# Substitutions in a minibinder against a streptococcal DUF3168 protein

The target is a DUF3168 domain-containing protein from the Streptococcus dysgalactiae group.

Target sequence: MESVIKHIINTCSAVVQTYFRVNPNEVPSYPYAVFTYQESGIEWEQDGCYIDIDLFDNQGTDDSRIEATLNQLKNIMKHHSVMLDDCYLRFQFSGANIIDTMSDTLQRRNIRLYLIIDWRN

Starting binder sequence: SEARRRRQLQALMDRLFDALDELKDLVEDKGFSEEEFPRSPYGSAYRALLAVRRQIEDATTDEQIEVARRSVTALRARLAALQ

A model of the two together, with the target as the first chain:
Amino acid sequence: MESVIKHIINTCSAVVQTYFRVNPNEVPSYPYAVFTYQESGIEWEQDGCYIDIDLFDNQGTDDSRIEATLNQLKNIMKHHSVMLDDCYLRFQFSGANIIDTMSDTLQRRNIRLYLIIDWRN
Amino acid sequence: SEARRRRQLQALMDRLFDALDELKDLVEDKGFSEEEFPRSPYGSAYRALLAVRRQIEDATTDEQIEVARRSVTALRARLAALQ
Repeated sequence: MESVIKHIINTCSAVVQTYFRVNPNEVPSYPYAVFTYQESGIEWEQDGCYIDIDLFDNQGTDDSRIEATLNQLKNIMKHHSVMLDDCYLRFQFSGANIIDTMSDTLQRRNIRLYLIIDWRN
Repeated sequence: SEARRRRQLQALMDRLFDALDELKDLVEDKGFSEEEFPRSPYGSAYRALLAVRRQIEDATTDEQIEVARRSVTALRARLAALQ
């Protein structure tokens, strides 16, 4: 998973600063993204994986920046494929949601991708 | 160059996995048992697909890439005949 995680970080960072699991900065800069994964086995000698990308911004009731960032992330990932040294990856768009933050300033979106991993022998 | 060959191999892998998606759709409509699938034309096509995948993974020369390209093309024609 190390190569897959690194690839997701590098690809999404072209749009927005992106971290695995947690933003390590004590005072976060906005916008930023974090992602996690949940592995599942699938048939056909492929591994399946859900990727959840959480996107955060701080513009309160003005959604223009977080929506633009969300759309950019969606566009780069929804049909993305790549051959890495140790695997072949295919990303599929599964959905996007607004997540209530209970805050007047903090904004949050989620993008869920389905990832098919074909590991090289 | 090595960069050109890597791009060619990635394109072949894209085409191969498009073919796998087509095969999955055909098989899901049939409802084969574990015993039926390997004996069917779809099981045979799947084994051929896996062999082509190995050709792409192992290719390092222009000749090997061209062999893999022809194999992908032949596999896709074979799947089209199973429609």

All structures and binding outcomes here are computed predictions, with no experiment behind them.

## Helix 2 and the surface around target W44

Trial 1 applies R6K and R53Y to the starting binder, and the pair is predicted to harm binding. In the parent, meaning the best design so far, R6 on helix 1 forms a salt bridge with target D85. R53 on helix 2 pairs with target D118 and hydrogen bonds to the backbone of target W119. The variant cannot be placed reliably, and either substitution could be responsible.

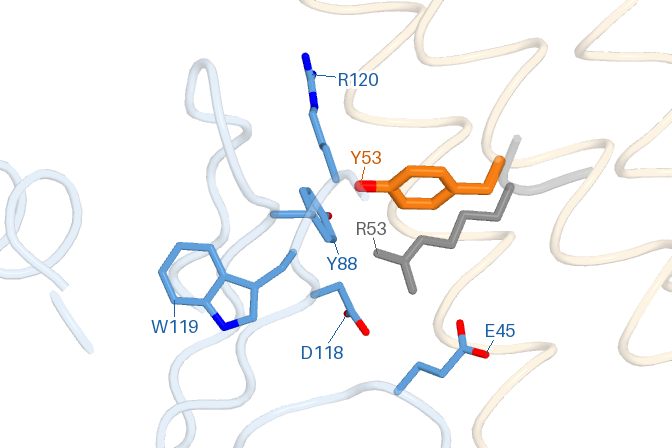
R53Y near target E45, Y88, D118, W119 and R120, with the old side chain gray, the new one orange and target residues blue. Here and below, any dashes link polar atoms that lie close in one sampled model; the discussion ignores those that don't recur across predictions.

In trial 2, Y46D yields a binder expected to grip less firmly than the parent. Y46 on helix 2 rests against target W44 and hydrogen bonds to its backbone. The variant's pose is uncertain, but a short, charged aspartate is presumably a poor partner for an indole ring.

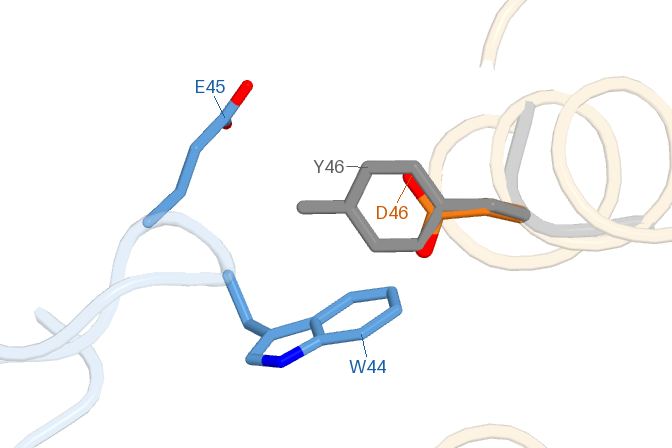
Y46D beside target W44 and E45, with the variant laid onto the parent's pose.

Trial 3's F37W produces equivalent predicted binding. Either ring at this loop position leans on target W44, so the extra aromatic surface apparently adds little. F37 stays.

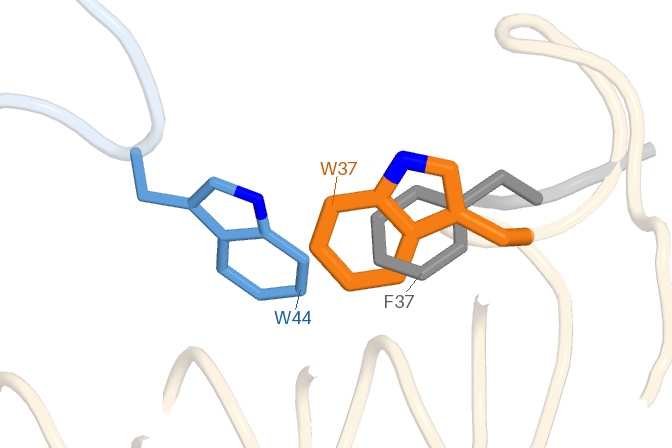
F37W beside target W44.

## Helix 1 along the target's strands

Trial 4 combines R6K with F17Y, and honestly, the prediction looks like a wash. K6 gives up the salt bridge to target D85 and only grazes target M83. Y17 keeps the packing against target Y88, R90 and D118 and adds a hydrogen bond to that aspartate. The effects may cancel or both be small, and neither substitution is kept.

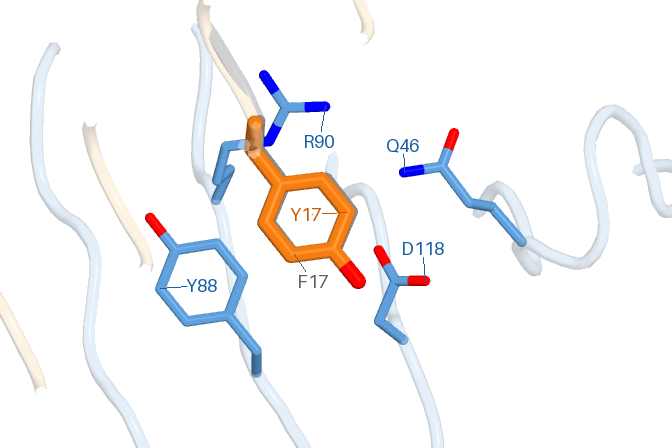
F17Y among target Q46, Y88, R90 and D118.

Modelling Q10H in trial 5 suggests far better binding. Q10 simply lies against target V82, whereas H10 hydrogen bonds to both the side chain and backbone of target S81. The rigid imidazole probably presents its polar atoms to this strand better than a flexible glutamine does. This variant becomes the parent.

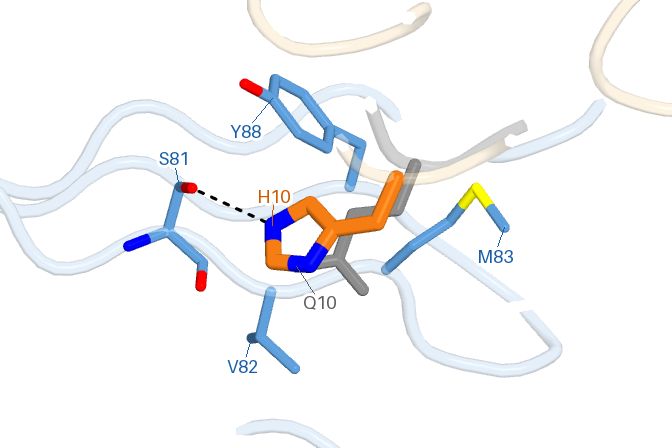
Q10H with target S81, V82, M83 and Y88.

Applied alone in trial 6, F17Y is predicted to be neutral. The hydroxyl again reaches target D118, while binder R53 trades its hydrogen bonds to the backbone of target D118 and W119 for a salt bridge with target E45. This looks like a reshuffling of polar contacts, and the parent keeps F17.

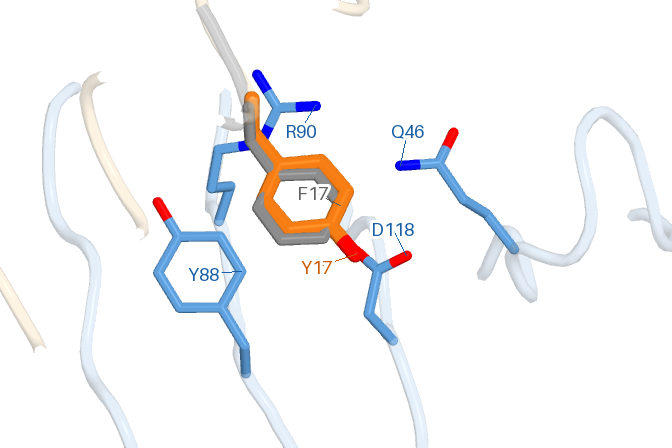
F17Y with target Q46, Y88, R90 and D118.

## Around target D118

In trial 7, E57R yields a binder predicted to grip far more firmly, and it becomes the parent. E57 on helix 2 lies against target R120 and hydrogen bonds to it through the binder backbone. R57 instead forms a salt bridge with target D118 and bonds to the backbone of target W119. Helix 1 also gains packing on target M83, Y88 and I116. Removing a negative charge near target D118 may matter as much as adding a positive one.

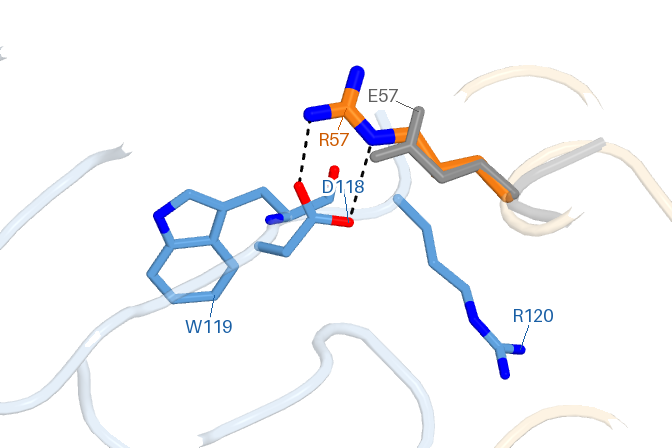
E57R near target D118, W119 and R120, with the old binder laid onto the new pose.

Trial 8's M13Y produces about the same computed binding and is not kept. Both side chains reach from helix 1 to target M83 and Y88, and tyrosine also touches and hydrogen bonds to target D118. Binder R53 loses its salt bridge to target E45, which may offset the gains.

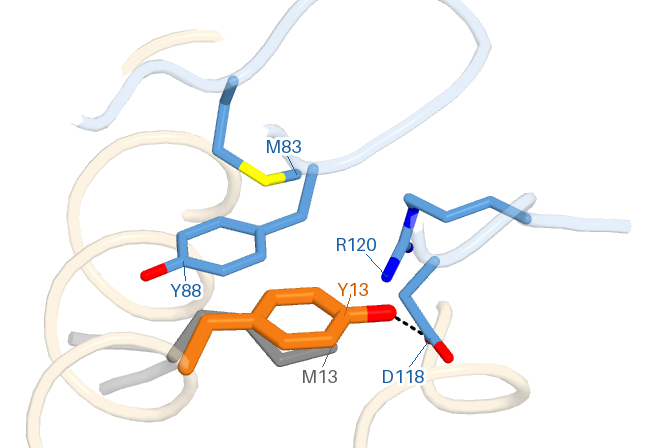
M13Y with target M83, Y88, D118 and R120.

## The length of helix 1

Trial 9 pairs K24T with V27I, and the modelled mutant looks like a step backward. Both positions still touch target W44, but threonine lacks the lysine's hydrogen bond to target Q46, and binder R6 loses one to the backbone of target M83. Shorter reach at position 24 is a plausible cause, though the bulkier I27 could contribute.

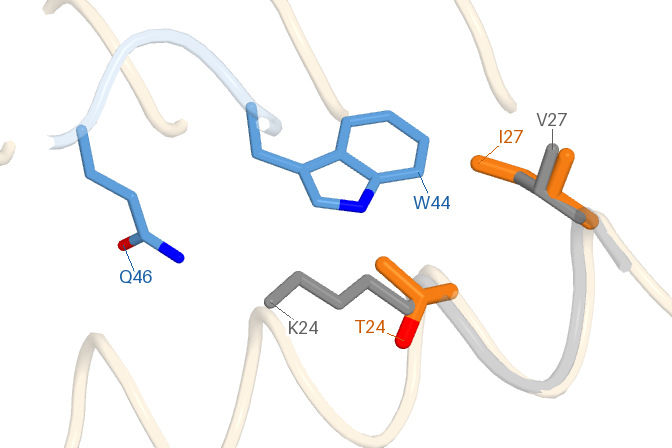
K24T and V27I beside target W44 and Q46.

Evaluating F17Y in trial 10, now alongside R57, suggests unchanged predicted binding. Y17 again bonds to target D118, but binder R53 loses its salt bridge to that residue, and binder R57 its bond to the backbone of target W119. The side chains may be competing for one carboxylate. The parent stands.

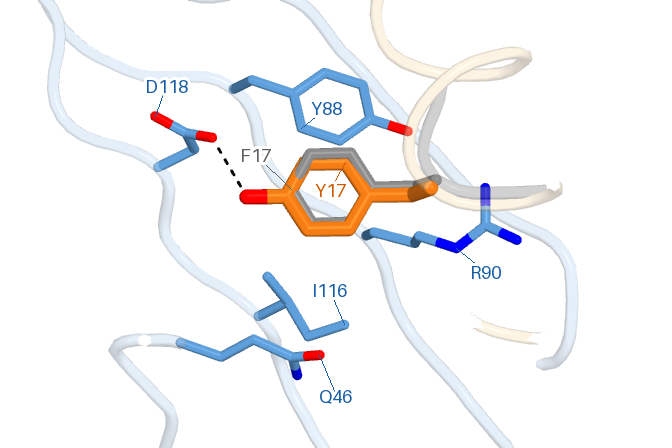
F17Y among target Q46, Y88, R90, I116 and D118.

In trial 11, D21I is predicted to be detrimental. D21 forms a salt bridge with target R90, whereas isoleucine only brushes target R90 and Q92. Binder K24 also loses its hydrogen bond to target Q46. A hydrophobic side chain seems to offer this polar patch little in exchange for the charge pair.

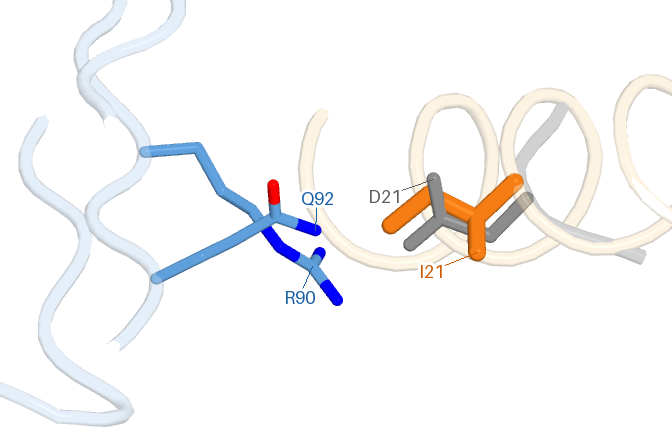
D21I beside target R90 and Q92.

Trial 12's A11D yields a binder expected to hold about as firmly as the parent. Neither residue makes lasting contact with the target, which probably explains why the added charge is tolerated. A11 stays.

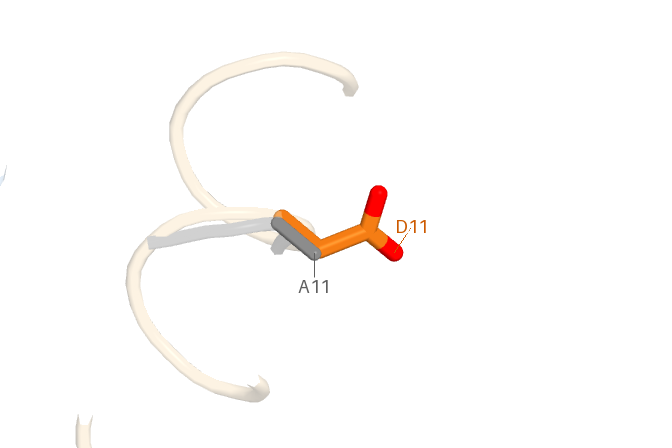
A11D, with no target residue close enough to be drawn.

M13W in trial 13 produces looser predicted binding. Tryptophan still covers target M83 and Y88 and extends to target D118. However, binder F17 and R53 stop packing against that aspartate, and binder H10 loses its bond to the backbone of target S81. Since tyrosine is tolerated here, the larger indole probably displaces its neighbours.

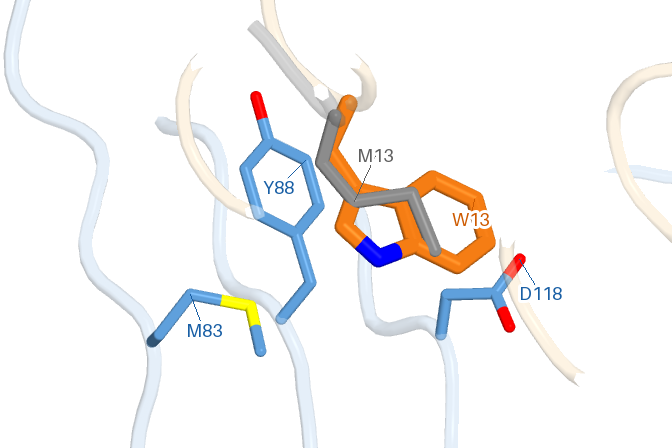
M13W with target M83, Y88 and D118.

## The patches at target Y88 and W44

Trial 14 combines D14E and F37Y, which frankly looks like a setback in the prediction. E14 keeps the hydrogen bonds to target S81 and Y88, and adds packing on that tyrosine and a salt bridge to target R90. Y37, though, has only glancing contact with target W44, where F37 packs against it. That loss is the more visible suspect, but neither substitution is tested alone.

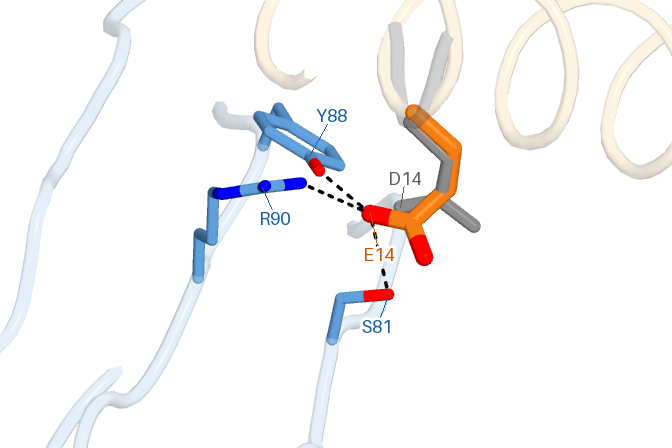
D14E with target S81, Y88 and R90.

Modelling F17Y with Y46F in trial 15 suggests better binding, and both pass into the parent. Y17 makes its usual hydrogen bond to target D118. F46 gives up the bond to the backbone of target W44 but lies against both target W44 and E45, and binder L23 joins the packing around the indole. Because F17Y alone is neutral on the same parent, Y46F likely makes the difference, though it may need Y17 to do so.

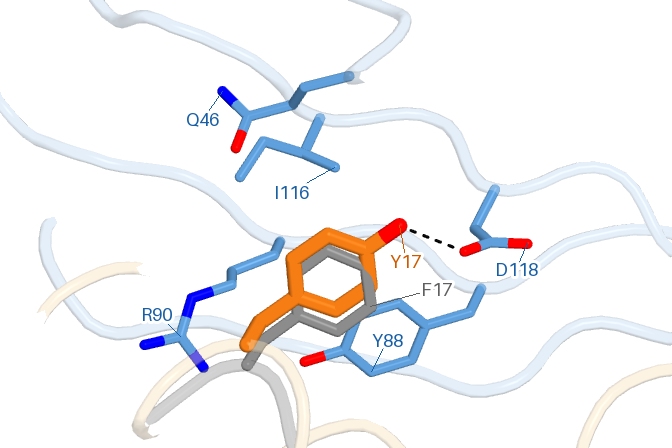
F17Y with target Q46, Y88, R90, I116 and D118.

Applied together in trial 16, E36Q and F46Y are predicted to weaken binding. Loop position 36 has no persistent target contact either way. Y46 regains its bond to the backbone of target W44, while binder L23 loses contact with that residue. This supports the idea that nonpolar packing is worth more here than the hydroxyl, although an effect of E36Q cannot be excluded.

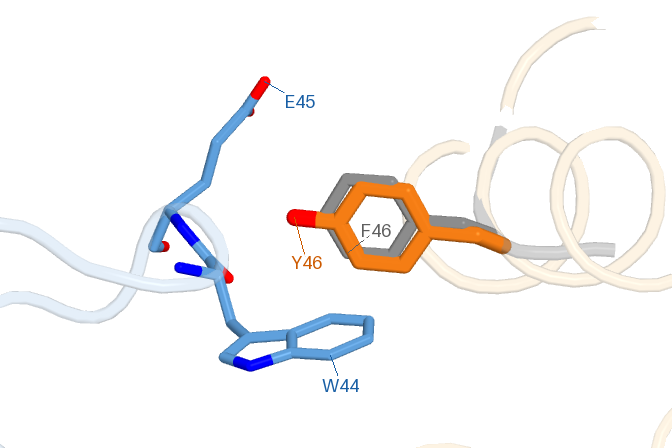
F46Y beside target W44 and E45.

## The binder's loop and helix 2

In trial 17, F37M with R57V yields a binder expected to grip about as firmly, and neither is kept. M37 preserves the contact with target W44. V57 cannot pair with target D118 and settles against target R120. Unless M37 is compensating, that salt bridge is dispensable, which suggests that E57R helps largely by removing the glutamate.

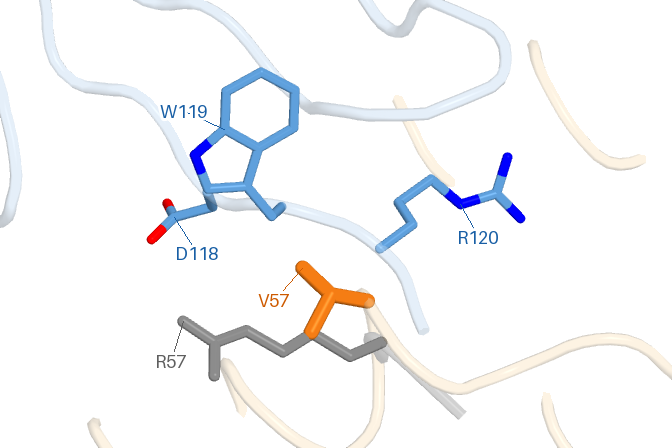
R57V near target D118, W119 and R120.

Trial 18's E34K and A48R produce equivalent computed binding, so the parent is unchanged. Neither the loop position nor the helix 2 position engages the target consistently, before or after, so the added positive charge presumably finds no partner.

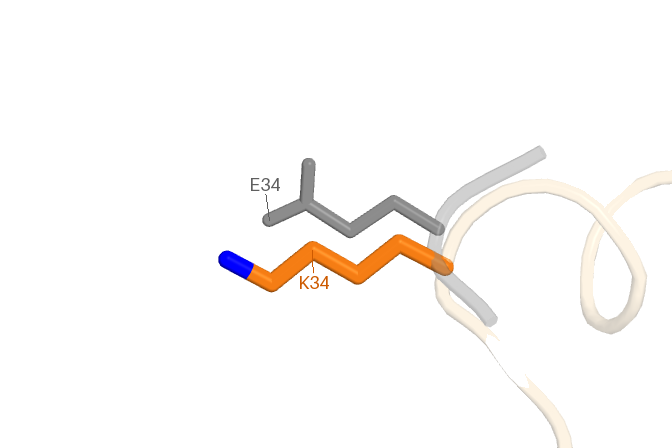
E34K, with no target residue close enough to be drawn.

## The whole interface

The best design carries Q10H, F17Y, Y46F and E57R. It is predicted to bind far better than the start, with a confidently modelled interface.

Final binder sequence: SEARRRRQLHALMDRLYDALDELKDLVEDKGFSEEEFPRSPYGSAFRALLAVRRQIRDATTDEQIEVARRSVTALRARLAALQ

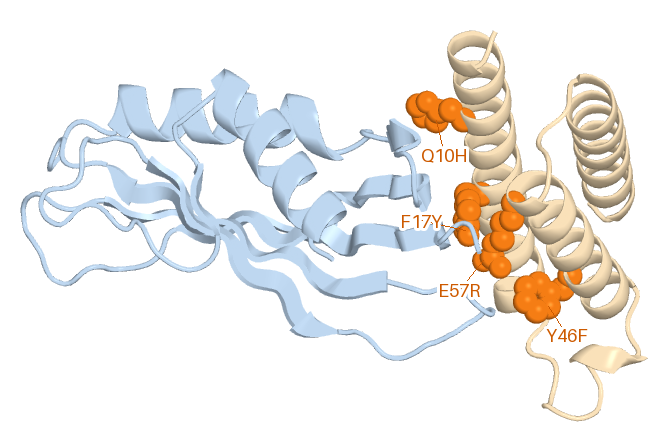
The final complex, with the target pale blue, the binder pale orange and side chains that differ from the start as orange spheres.

Along the target's strands, the predictions favor histidine at binder position 10 to hydrogen bond with target S81, supported by binder D14 bonding to target S81 and Y88. Methionine or tyrosine at binder position 13, and phenylalanine or tyrosine at 17, cover target Y88. Binder position 21 is best left as aspartate, opposite target R90.

Around target W44, they favor a nonpolar cradle of binder L20, L23, V27, F37 and F46, with the long binder K24 also reaching target Q46. Binder position 37 accepts tryptophan and apparently methionine. Near target D118, binder position 57 does better with arginine than glutamate, and valine may serve too.

The predictions argue against aspartate at binder position 46, tryptophan at 13 and isoleucine at 21. R53Y, K24T, V27I, D14E and F37Y deserve caution, though each fares worse only as part of a pair and none is tested alone. Charge changes away from the interface, at binder positions 11, 34 and 48, bring no predicted benefit.